A methionine sits in the middle of this binding site, on a helix that offers oily side chains and acidic ones side by side. It belongs to an HPt domain-containing protein from Planctomycetota, and the binder facing it is a nanobody.

Target sequence: MAGLTADQRQRFSAALTRLDGDEDTLVMLAEMVTEDAPTMVAQLESEIDSGKLEDVAQTGHALKGLLSTFETGQPVSDLQPIIEAARSGDSGEVAVLFKSAQPRLRELVSEIGNLS

Starting nanobody: QVQLVETGGGLVQPGGSLRLSCTASGFISNFGAMNWVRQAPGKGLEWLSGIRIRSGKTYYADSVKGRFTISRDNAKNTLYLQMNSLQPDDTAVYFCAKSDIGGPLSIVLGSGFDYWGQGTQVTVSS

The predicted pose of the binder on its target:
């Protein structure tokens, strides 16, 4: 049986509500997210640094979908402006937006990883 | 154009075994999972199992854990579901599915899959 803390239940209460309170399933989903999310963040950073804007849009969209299981607001919502800037060809804006979002994205991934 | 095609369904007696295959063609992203989902007569979709493409790690719904085994042959781009100890309530259409985009919650709840096969019928009856 997963033993989530009260703080963890509160932090991810929207996700738990969608699962009808099923904490074991939440932990399983957290394992899946934790497996891919650090690699996606690193890949996104590499694509931004290399100016591969079509790839940035694709990876950003996938990362947003992956994390949205646990959070639909910031920092996950900050990925949408990054995706849009990449589609517009604005590499400078992409870099600025990603730099602003990156620490909170890493923090969210860590919080999700602590569930499992 | 990604296409998923399931084979291996059929009629089997209670207690029997069956192996389903799903062959994928076209480009498939390295993120996410390949999945098996089923729909019993008159019921909604039920996610059964997933295998993570990058790690190969496997996940199972409680209803099938211990009886079903998911595996993948990367060289043949083929997904398998080995089903043992089949019972009448396992009767369903079985689909393979892939999500390139979308969260794991959408995958587990049977929504948010980007690609679906046409399904293969499994009937467990004496």
């Amino acid at each position: 049986m997963a033993g989530l803390t009260a703080d963890q239940r509160q932090r991810f209460s929207a996700a738990l509500t969608r699962l009808d309170g099923d904490e074991d399933t939440l932990v399983m989903l957290a394992e899946m997210v934790t497996e891919d999310a650090p690699t996606m963040v690193a890949q996104l950073e590499s694509e931004i640094d290399s100016g591969k804007l079509e790839d940035v849009a694709q990876t950003g969209h996938a990362l947003k979908g992956l994390l949205s299981t646990f959070e639909t607001g910031q920092p996950v919502s900050d990925l949408q402006p990054i995706i849009e800037a990449a589609r517009s060809g604005d590499s400078g804006e992409v870099a600025v937006l990603f730099k602003s979002a990156q620490p909170r994205l890493r923090e969210l991934v860590s919080e999700i990883g602590n569930l499992s | 154009q990604v296409q998923l095609v399931e084979t291996g369904g059929g009629l089997v007696q209670p207690g029997g075994s069956l192996r389903l295959s799903c062959t994928a063609s076209g480009f498939i992203s390295n993120f996410g999972a390949m999945n098996w989902v089923r729909q019993a007569p008159g019921k909604g979709l039920e996610w059964l199992s997933g295998i993570r493409i990058r790690s190969g790690k496997t996940y199972y719904a409680d209803s099938v854990k211990g009886r079903f085994t998911i595996s993948r042959d990367n060289a043949k781009n083929t997904l398998y579901l080995q089903m043992n100890s089949l019972q009448p309530d396992d009767t369903a259409v079985y689909f393979c599915a892939k999500s390139d985009i979308g969260g794991p919650l959408s995958i587990v709840l049977g929504s948010g899959f980007d690609y679906w096969g046409q399904g293969t019928q499994v009937t467990v009856s004496s």

Every structure and binding effect here is computed, not measured. Residues are numbered sequentially along each chain, without an antibody numbering scheme.

That methionine is the target's Met32, which forms a hydrophobic patch with Met28, Leu29, Val33 and Leu66, bordered by Glu31, Glu35 and Asp36. The nanobody meets the patch with Pro104, Leu105 and Val108 from its CDR3 loop, Tyr59 from CDR2 and Trp47 from the framework. Its Arg52, Arg54, Ser55 and Lys57, all in CDR2, face the acids, while Phe31 and Gly32 in CDR1 lie against the target's Asp36. Each round alters the running best, which at first is this starting design.

Round 1 makes the replacement p.Pro104Tyr in CDR3, where the proline nestles among the target's Leu29, Met32, Val33 and Leu66. Predicted affinity holds about level, so the proline stays. Tyrosine keeps Met32 and Leu66 and hydrogen-bonds to the target's Asp36, while the binder's Ile107 reaches Met32. These gains may offset the packing lost on Leu29 and Val33.

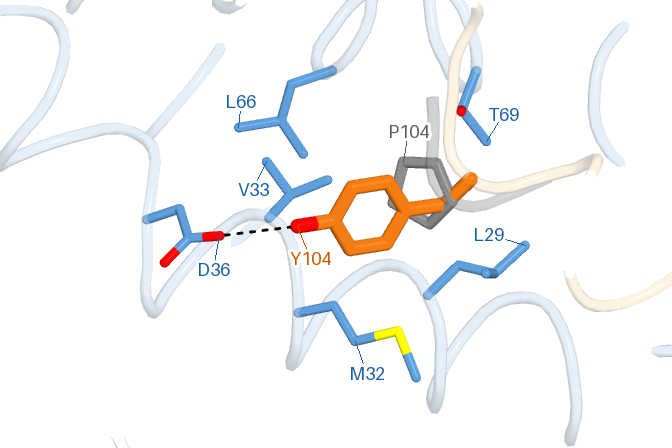
The p.Pro104Tyr replacement, with the old side chain in gray, the new one in orange, and target residues including Met32, Asp36 and Leu66 in blue. Throughout, dashed lines are the polar contacts of just the one model drawn; the description keeps to bonds found in a majority of the models.

In round 2, p.Arg54Tyr replaces a CDR2 arginine that forms a salt bridge with the target's Asp36 and both touches and hydrogen-bonds to Thr39. Predicted affinity falls, and the arginine is kept. The variant cannot be placed reliably on the target, so losing the charge pair is only a plausible cause.

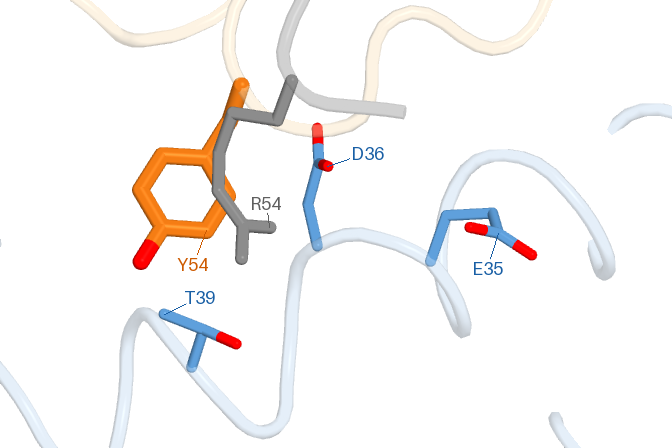
The p.Arg54Tyr replacement beside target Glu35, Asp36 and Thr39.

Round 3 brings p.Tyr59Phe, removing the hydroxyl from a CDR2 ring that lies across the target's Met28, Glu31 and Met32. There is little change in predicted affinity, and the running best stands. Phenylalanine still covers both methionines, though it leaves Glu31 and the binder's Pro104 slips off Met32. At this stage the ring seems to matter more than the hydroxyl.

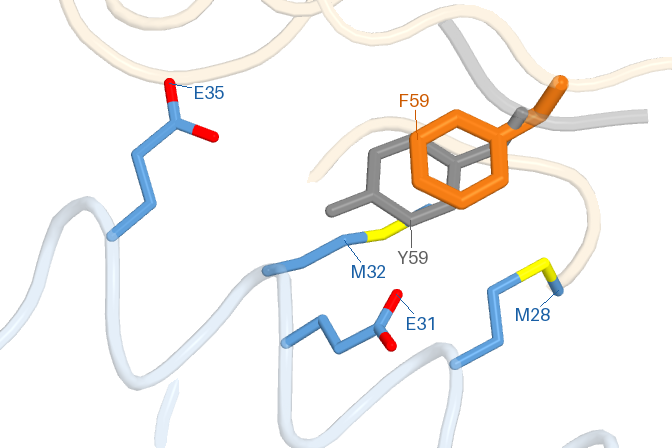
The p.Tyr59Phe replacement with target Met28, Glu31, Met32 and Glu35.

The binder's Ile101, in CDR3, rests against the target's His61, and round 4 shrinks it with p.Ile101Ser. Predicted affinity is about the same, so isoleucine remains. Serine touches His61 too, which suggests that this contact does not require a large hydrophobic side chain.

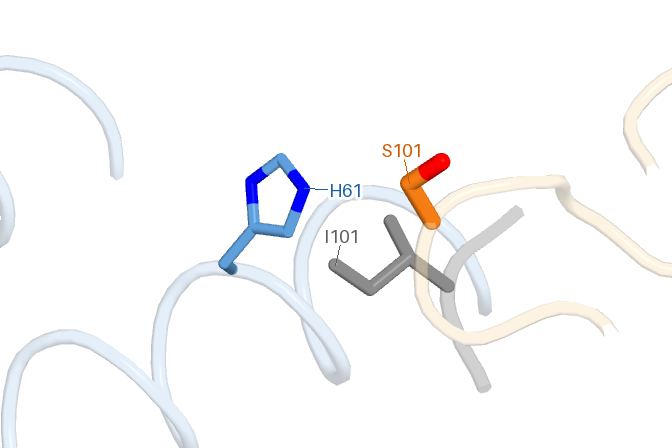
The p.Ile101Ser replacement next to target His61.

Round 5 applies p.Ser111Gly to a CDR3 serine that has no lasting contact with the target. Predicted affinity hardly moves, and the replacement is dropped. Glycine makes no steady contact either, and any flexibility it adds appears to matter little.

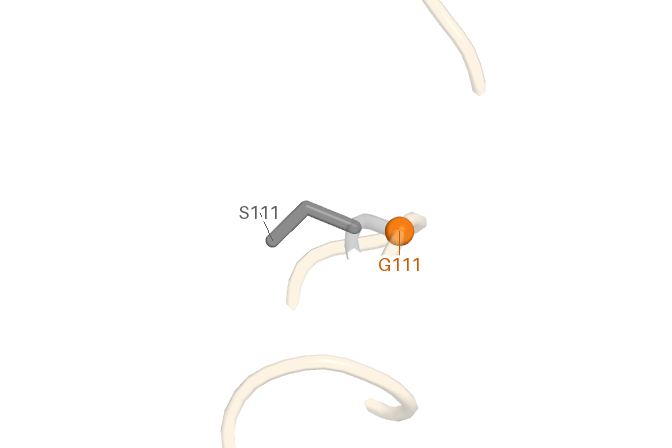
The p.Ser111Gly replacement, with no target residue near enough to show.

In round 6, p.Gly103Phe puts a ring where CDR3 only grazes the target's Gly65, Leu66 and Thr69. The result is a near tie in predicted affinity, and glycine stays. The ring reaches the target's Met32 and the binder's Pro104 picks up Thr69, but Ile101 leaves the target's His61 and Leu105 leaves its Leu19 and Leu29. The loop seems to trade one set of contacts for another.

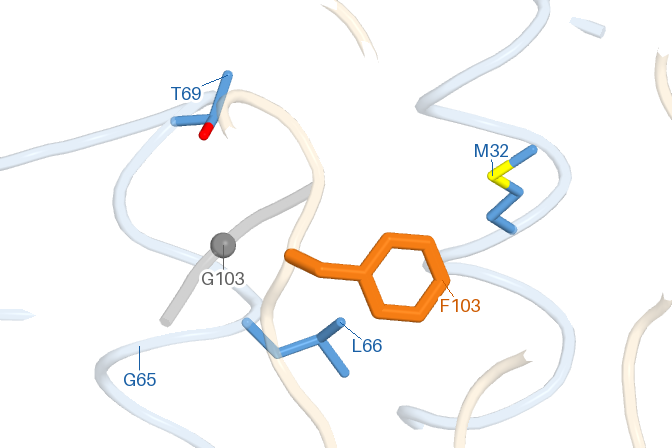
The p.Gly103Phe replacement among target Met32, Gly65, Leu66 and Thr69.

Round 7 returns to the isoleucine beside the target's His61 with p.Ile101Thr. Predicted affinity rises, making this the running best. Threonine leans on the same histidine, so the contacts do not explain the gain. Perhaps the spot suits a small side chain that is both branched and polar, a combination neither isoleucine nor serine offers.

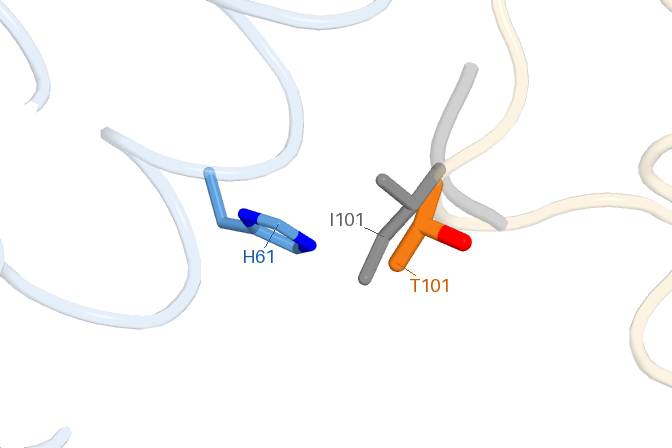
The p.Ile101Thr replacement next to target His61.

Round 8 uses p.Tyr59Ser to remove the CDR2 ring that covers the target's Met28, Glu31 and Met32. A fall in predicted affinity follows, and tyrosine is retained. Serine only brushes the methionines. In CDR3, Pro104 gains contact with the target's Val33, but Leu105 loses the target's Arg18 and its backbone hydrogen bond to Thr69. Serine is probably too small to cover this surface.

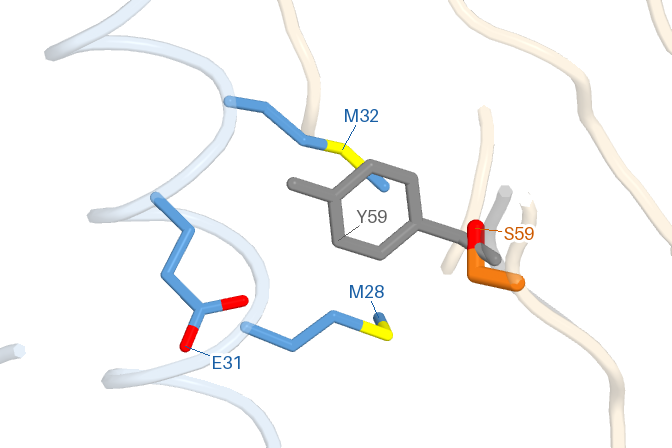
The p.Tyr59Ser replacement with target Met28, Glu31 and Met32.

Round 9 pairs p.Arg52Gly in CDR2 with p.Val108Leu in CDR3. In the running best, the arginine lies against the target's Met32, hydrogen-bonds to its backbone and forms a salt bridge with Asp36, while the valine touches Leu29. Predicted affinity rises, and both replacements are carried forward.

Gly52 has only a glancing contact with the target's Glu35, but the binder's Tyr59 now packs against that glutamate and hydrogen-bonds to it. The longer Leu108 spans the target's Met28 and Leu29. Removing the arginine may free Glu35 for the tyrosine, and leucine may cover the patch better, but this round cannot separate their effects.

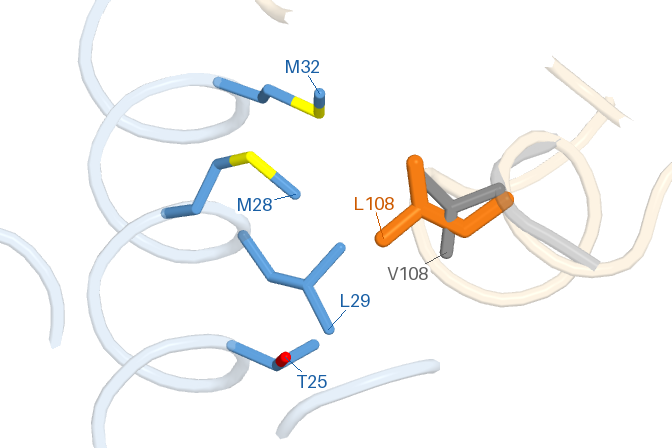
The p.Val108Leu replacement with target Thr25, Met28, Leu29 and Met32.

Round 10 combines p.Arg54Gln with p.Pro104Ile. The arginine engages the target's Asp36, Thr39 and the backbone of Glu35, and the proline sits on Leu29, Met32, Val33 and Leu66. Predicted affinity falls sharply, and neither is kept. Glutamine offers Asp36 a hydrogen bond in place of a salt bridge, while isoleucine shifts to the target's Leu19, Leu29 and Thr69. The binder's Phe31 and Tyr59 also lose some packing. Either replacement, or both, could be responsible.

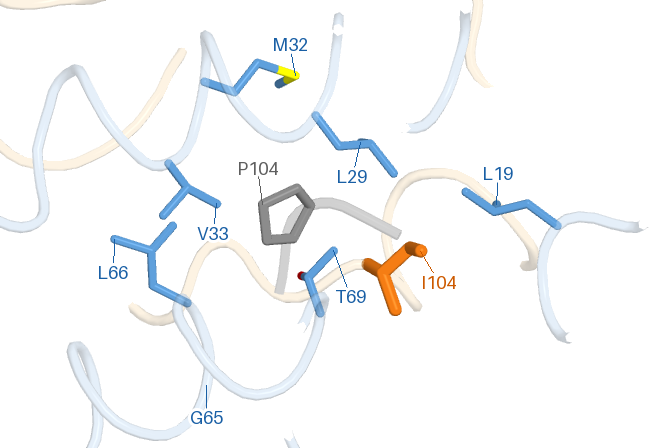
The p.Pro104Ile replacement among target residues including Leu19, Leu29, Met32 and Thr69.

In round 11, p.Ser106Asp places a negative charge at a CDR3 position with no steady hold on the target. Predicted affinity rises, and the aspartate joins the running best. It forms a salt bridge with the target's Arg18, and the binder's Leu108 now reaches Met32 as well. A charge pair at the edge of the patch plausibly helps anchor the loop.

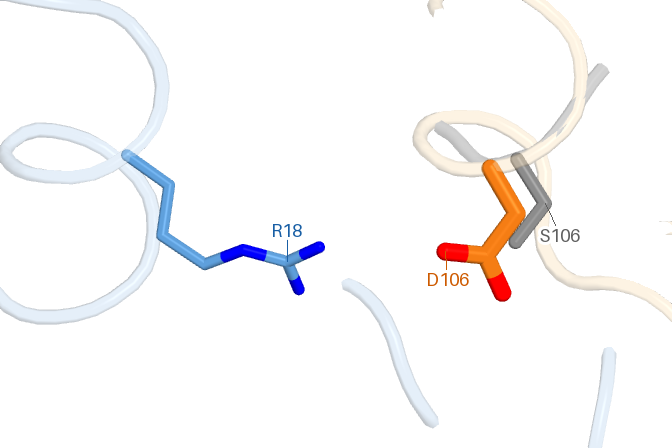
The p.Ser106Asp replacement beside target Arg18.

Round 12 tries p.Pro104Ser on the proline lodged among the target's Leu29, Met32, Val33 and Leu66. Predicted affinity falls, leaving the running best as it is. Serine merely skims the target's Leu29 and Thr69, and the binder's Leu108 loses Met32. A small polar side chain likely leaves this oily hollow poorly filled.

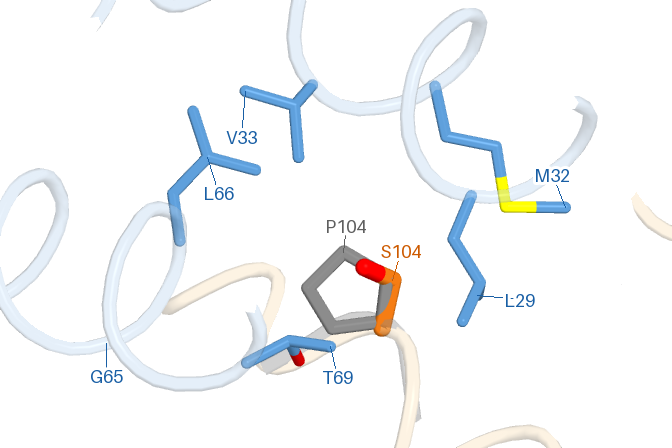
The p.Pro104Ser replacement among target residues including Leu29, Met32, Val33 and Leu66.

The binder's Lys57, in CDR2, pairs with the target's Glu31 and lies along Glu35. Round 13 changes it with p.Lys57Asn. Predicted affinity is essentially unchanged, and lysine stays. Asparagine keeps the packing on Glu35 and hydrogen-bonds to it, which may make up for the missing salt bridge.

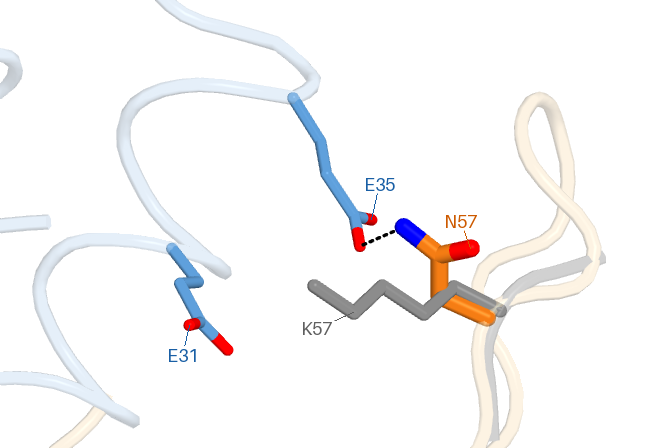
The p.Lys57Asn replacement with target Glu31 and Glu35.

Round 14 makes p.Pro104Ile alone, again at the contact with the target's Leu29, Met32, Val33 and Leu66. The fall in predicted affinity is steep, and proline is kept. Isoleucine holds on to all but Leu66, yet the binder's Asp106 loses its salt bridge and Leu108 comes off the target's Met32.

This replacement could therefore account for round 10 by itself, although the effect of the glutamine there remains unknown. Being hydrophobic is evidently not enough at this position. Since tyrosine is tolerated in the starting design, the trouble may be isoleucine's branch next to the backbone, which could distort the loop.

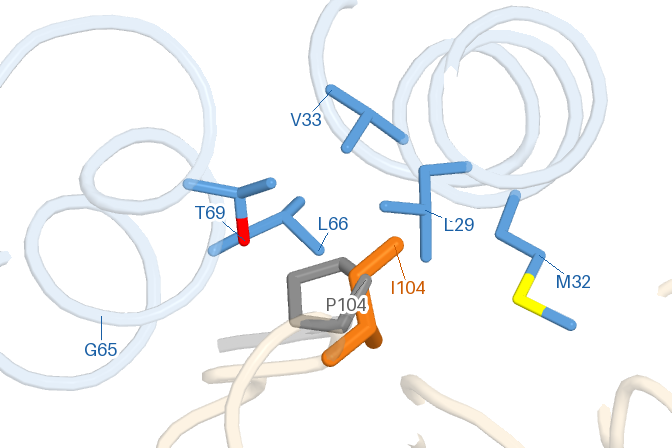
The p.Pro104Ile replacement among target residues including Leu29, Met32, Val33 and Leu66.

Round 15 joins p.Ile53Thr, at a CDR2 position without steady target contact, to p.Leu108Val, which shortens the leucine lying on the target's Met28, Leu29 and Met32. Predicted affinity stays roughly where it is, and neither is adopted. Thr53 finds no partner, Val108 keeps only Leu29, and the binder's Tyr59 loses its packing on Glu35. This hints that the gain in round 9 owes more to Gly52 than to Leu108, though the other differences prevent a clean comparison.

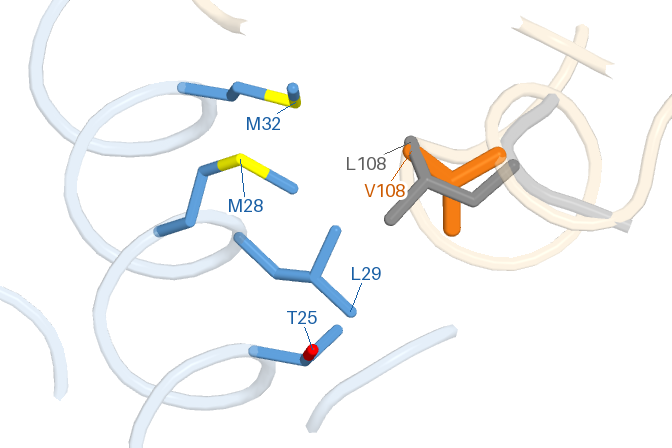
The p.Leu108Val replacement with target Thr25, Met28, Leu29 and Met32.

Round 16 introduces p.Tyr59Trp and p.Thr101Pro together. The tyrosine covers the target's Met28 and Met32 and hydrogen-bonds to Glu35, while the threonine touches His61. Predicted affinity falls, so both are discarded. Tryptophan covers a similar surface and hydrogen-bonds to Glu31 instead, and proline moves to the target's Met40. The binder's Gly103 gains a backbone hydrogen bond with the target's Gly65, while Pro104 loses Leu29. A shifted CDR3 may be the cost, but neither replacement can be singled out.

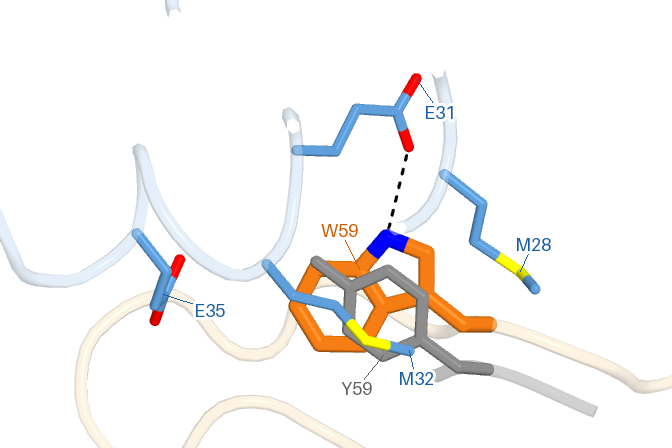
The p.Tyr59Trp replacement with target Met28, Glu31, Met32 and Glu35.

In round 17, p.Tyr59Thr takes the same ring away from the target's Met28, Met32 and Glu35. Predicted affinity falls a long way, and tyrosine stays. Threonine scarcely reaches Met32, and although the binder's Lys57 gains packing on Glu31, Asp106 parts from the target's Arg18. As with serine, a short side chain seems unable to stand in for an aromatic face.

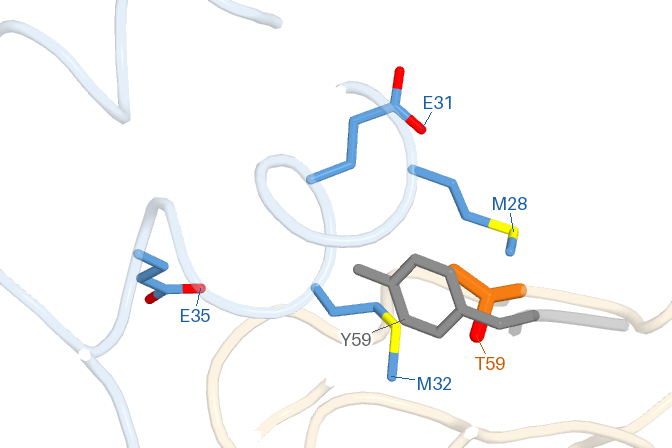
The p.Tyr59Thr replacement with target Met28, Glu31, Met32 and Glu35.

Round 18 applies p.Thr101Ile, restoring the starting residue where threonine meets the target's His61. Predicted affinity falls, in agreement with round 7, and threonine is retained. Isoleucine touches both His61 and Ala62, but further along CDR3, Leu105 loses the target's Leu19 and Asp106 loses its salt bridge. Extra bulk here may nudge the rest of the loop out of place.

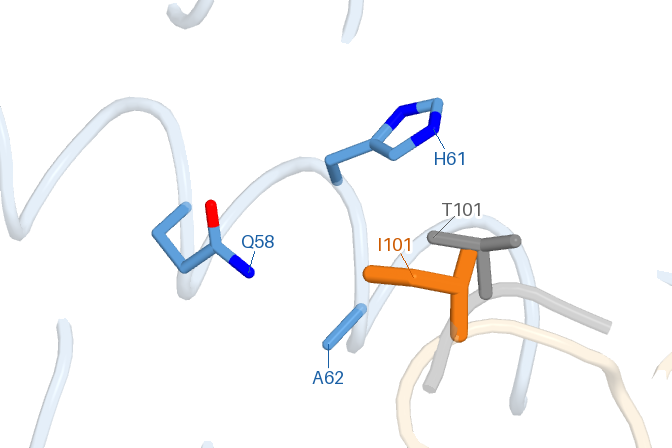
The p.Thr101Ile replacement beside target Gln58, His61 and Ala62.

The best design overall is the one from round 11, carrying p.Arg52Gly, p.Ile101Thr, p.Ser106Asp and p.Val108Leu. Its predicted affinity is far above that of the start, and its interface is modelled with moderate confidence.

Final nanobody: QVQLVETGGGLVQPGGSLRLSCTASGFISNFGAMNWVRQAPGKGLEWLSGIGIRSGKTYYADSVKGRFTISRDNAKNTLYLQMNSLQPDDTAVYFCAKSDTGGPLDILLGSGFDYWGQGTQVTVSS

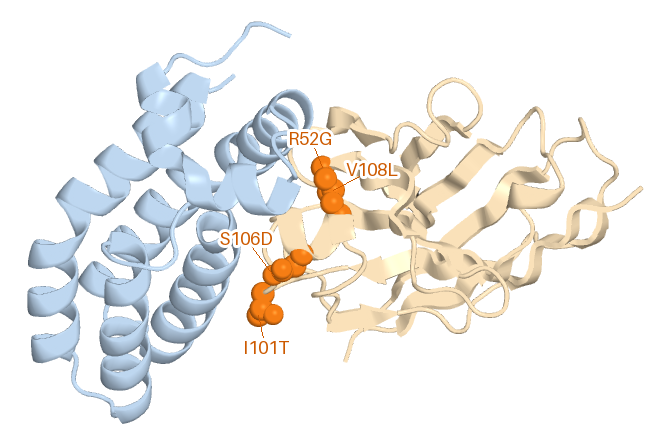
The whole final complex, with the target in pale blue, the binder in pale orange and the side chains that differ from the start as orange spheres.

Against this target, the predictions favor a binder that covers the patch around Met32 with well-fitting side chains and meets the charges at its rim. Binder positions 59 and 104 carry the center. Position 59 calls for an aromatic ring over the target's Met28 and Met32, with tyrosine also able to bond to Glu35. Position 104 suits proline, which tyrosine only matches in the starting design. The binder's Phe31, Trp47 and Leu105 add packing, though they go untested, and either leucine or valine appears to serve at 108.

At the rim, the predictions favor the binder's Arg54 opposite the target's Asp36, its Asp106 opposite Arg18, and its Thr101 against His61. Glycine at 52 does well in the company of Leu108, and position 57 accepts lysine or asparagine. The choices to avoid are short polar residues at 59, serine and especially isoleucine at 104, tyrosine at 54, and a return to isoleucine at 101. In these models, an added local contact is worth little if the rest of CDR3 loses its grip.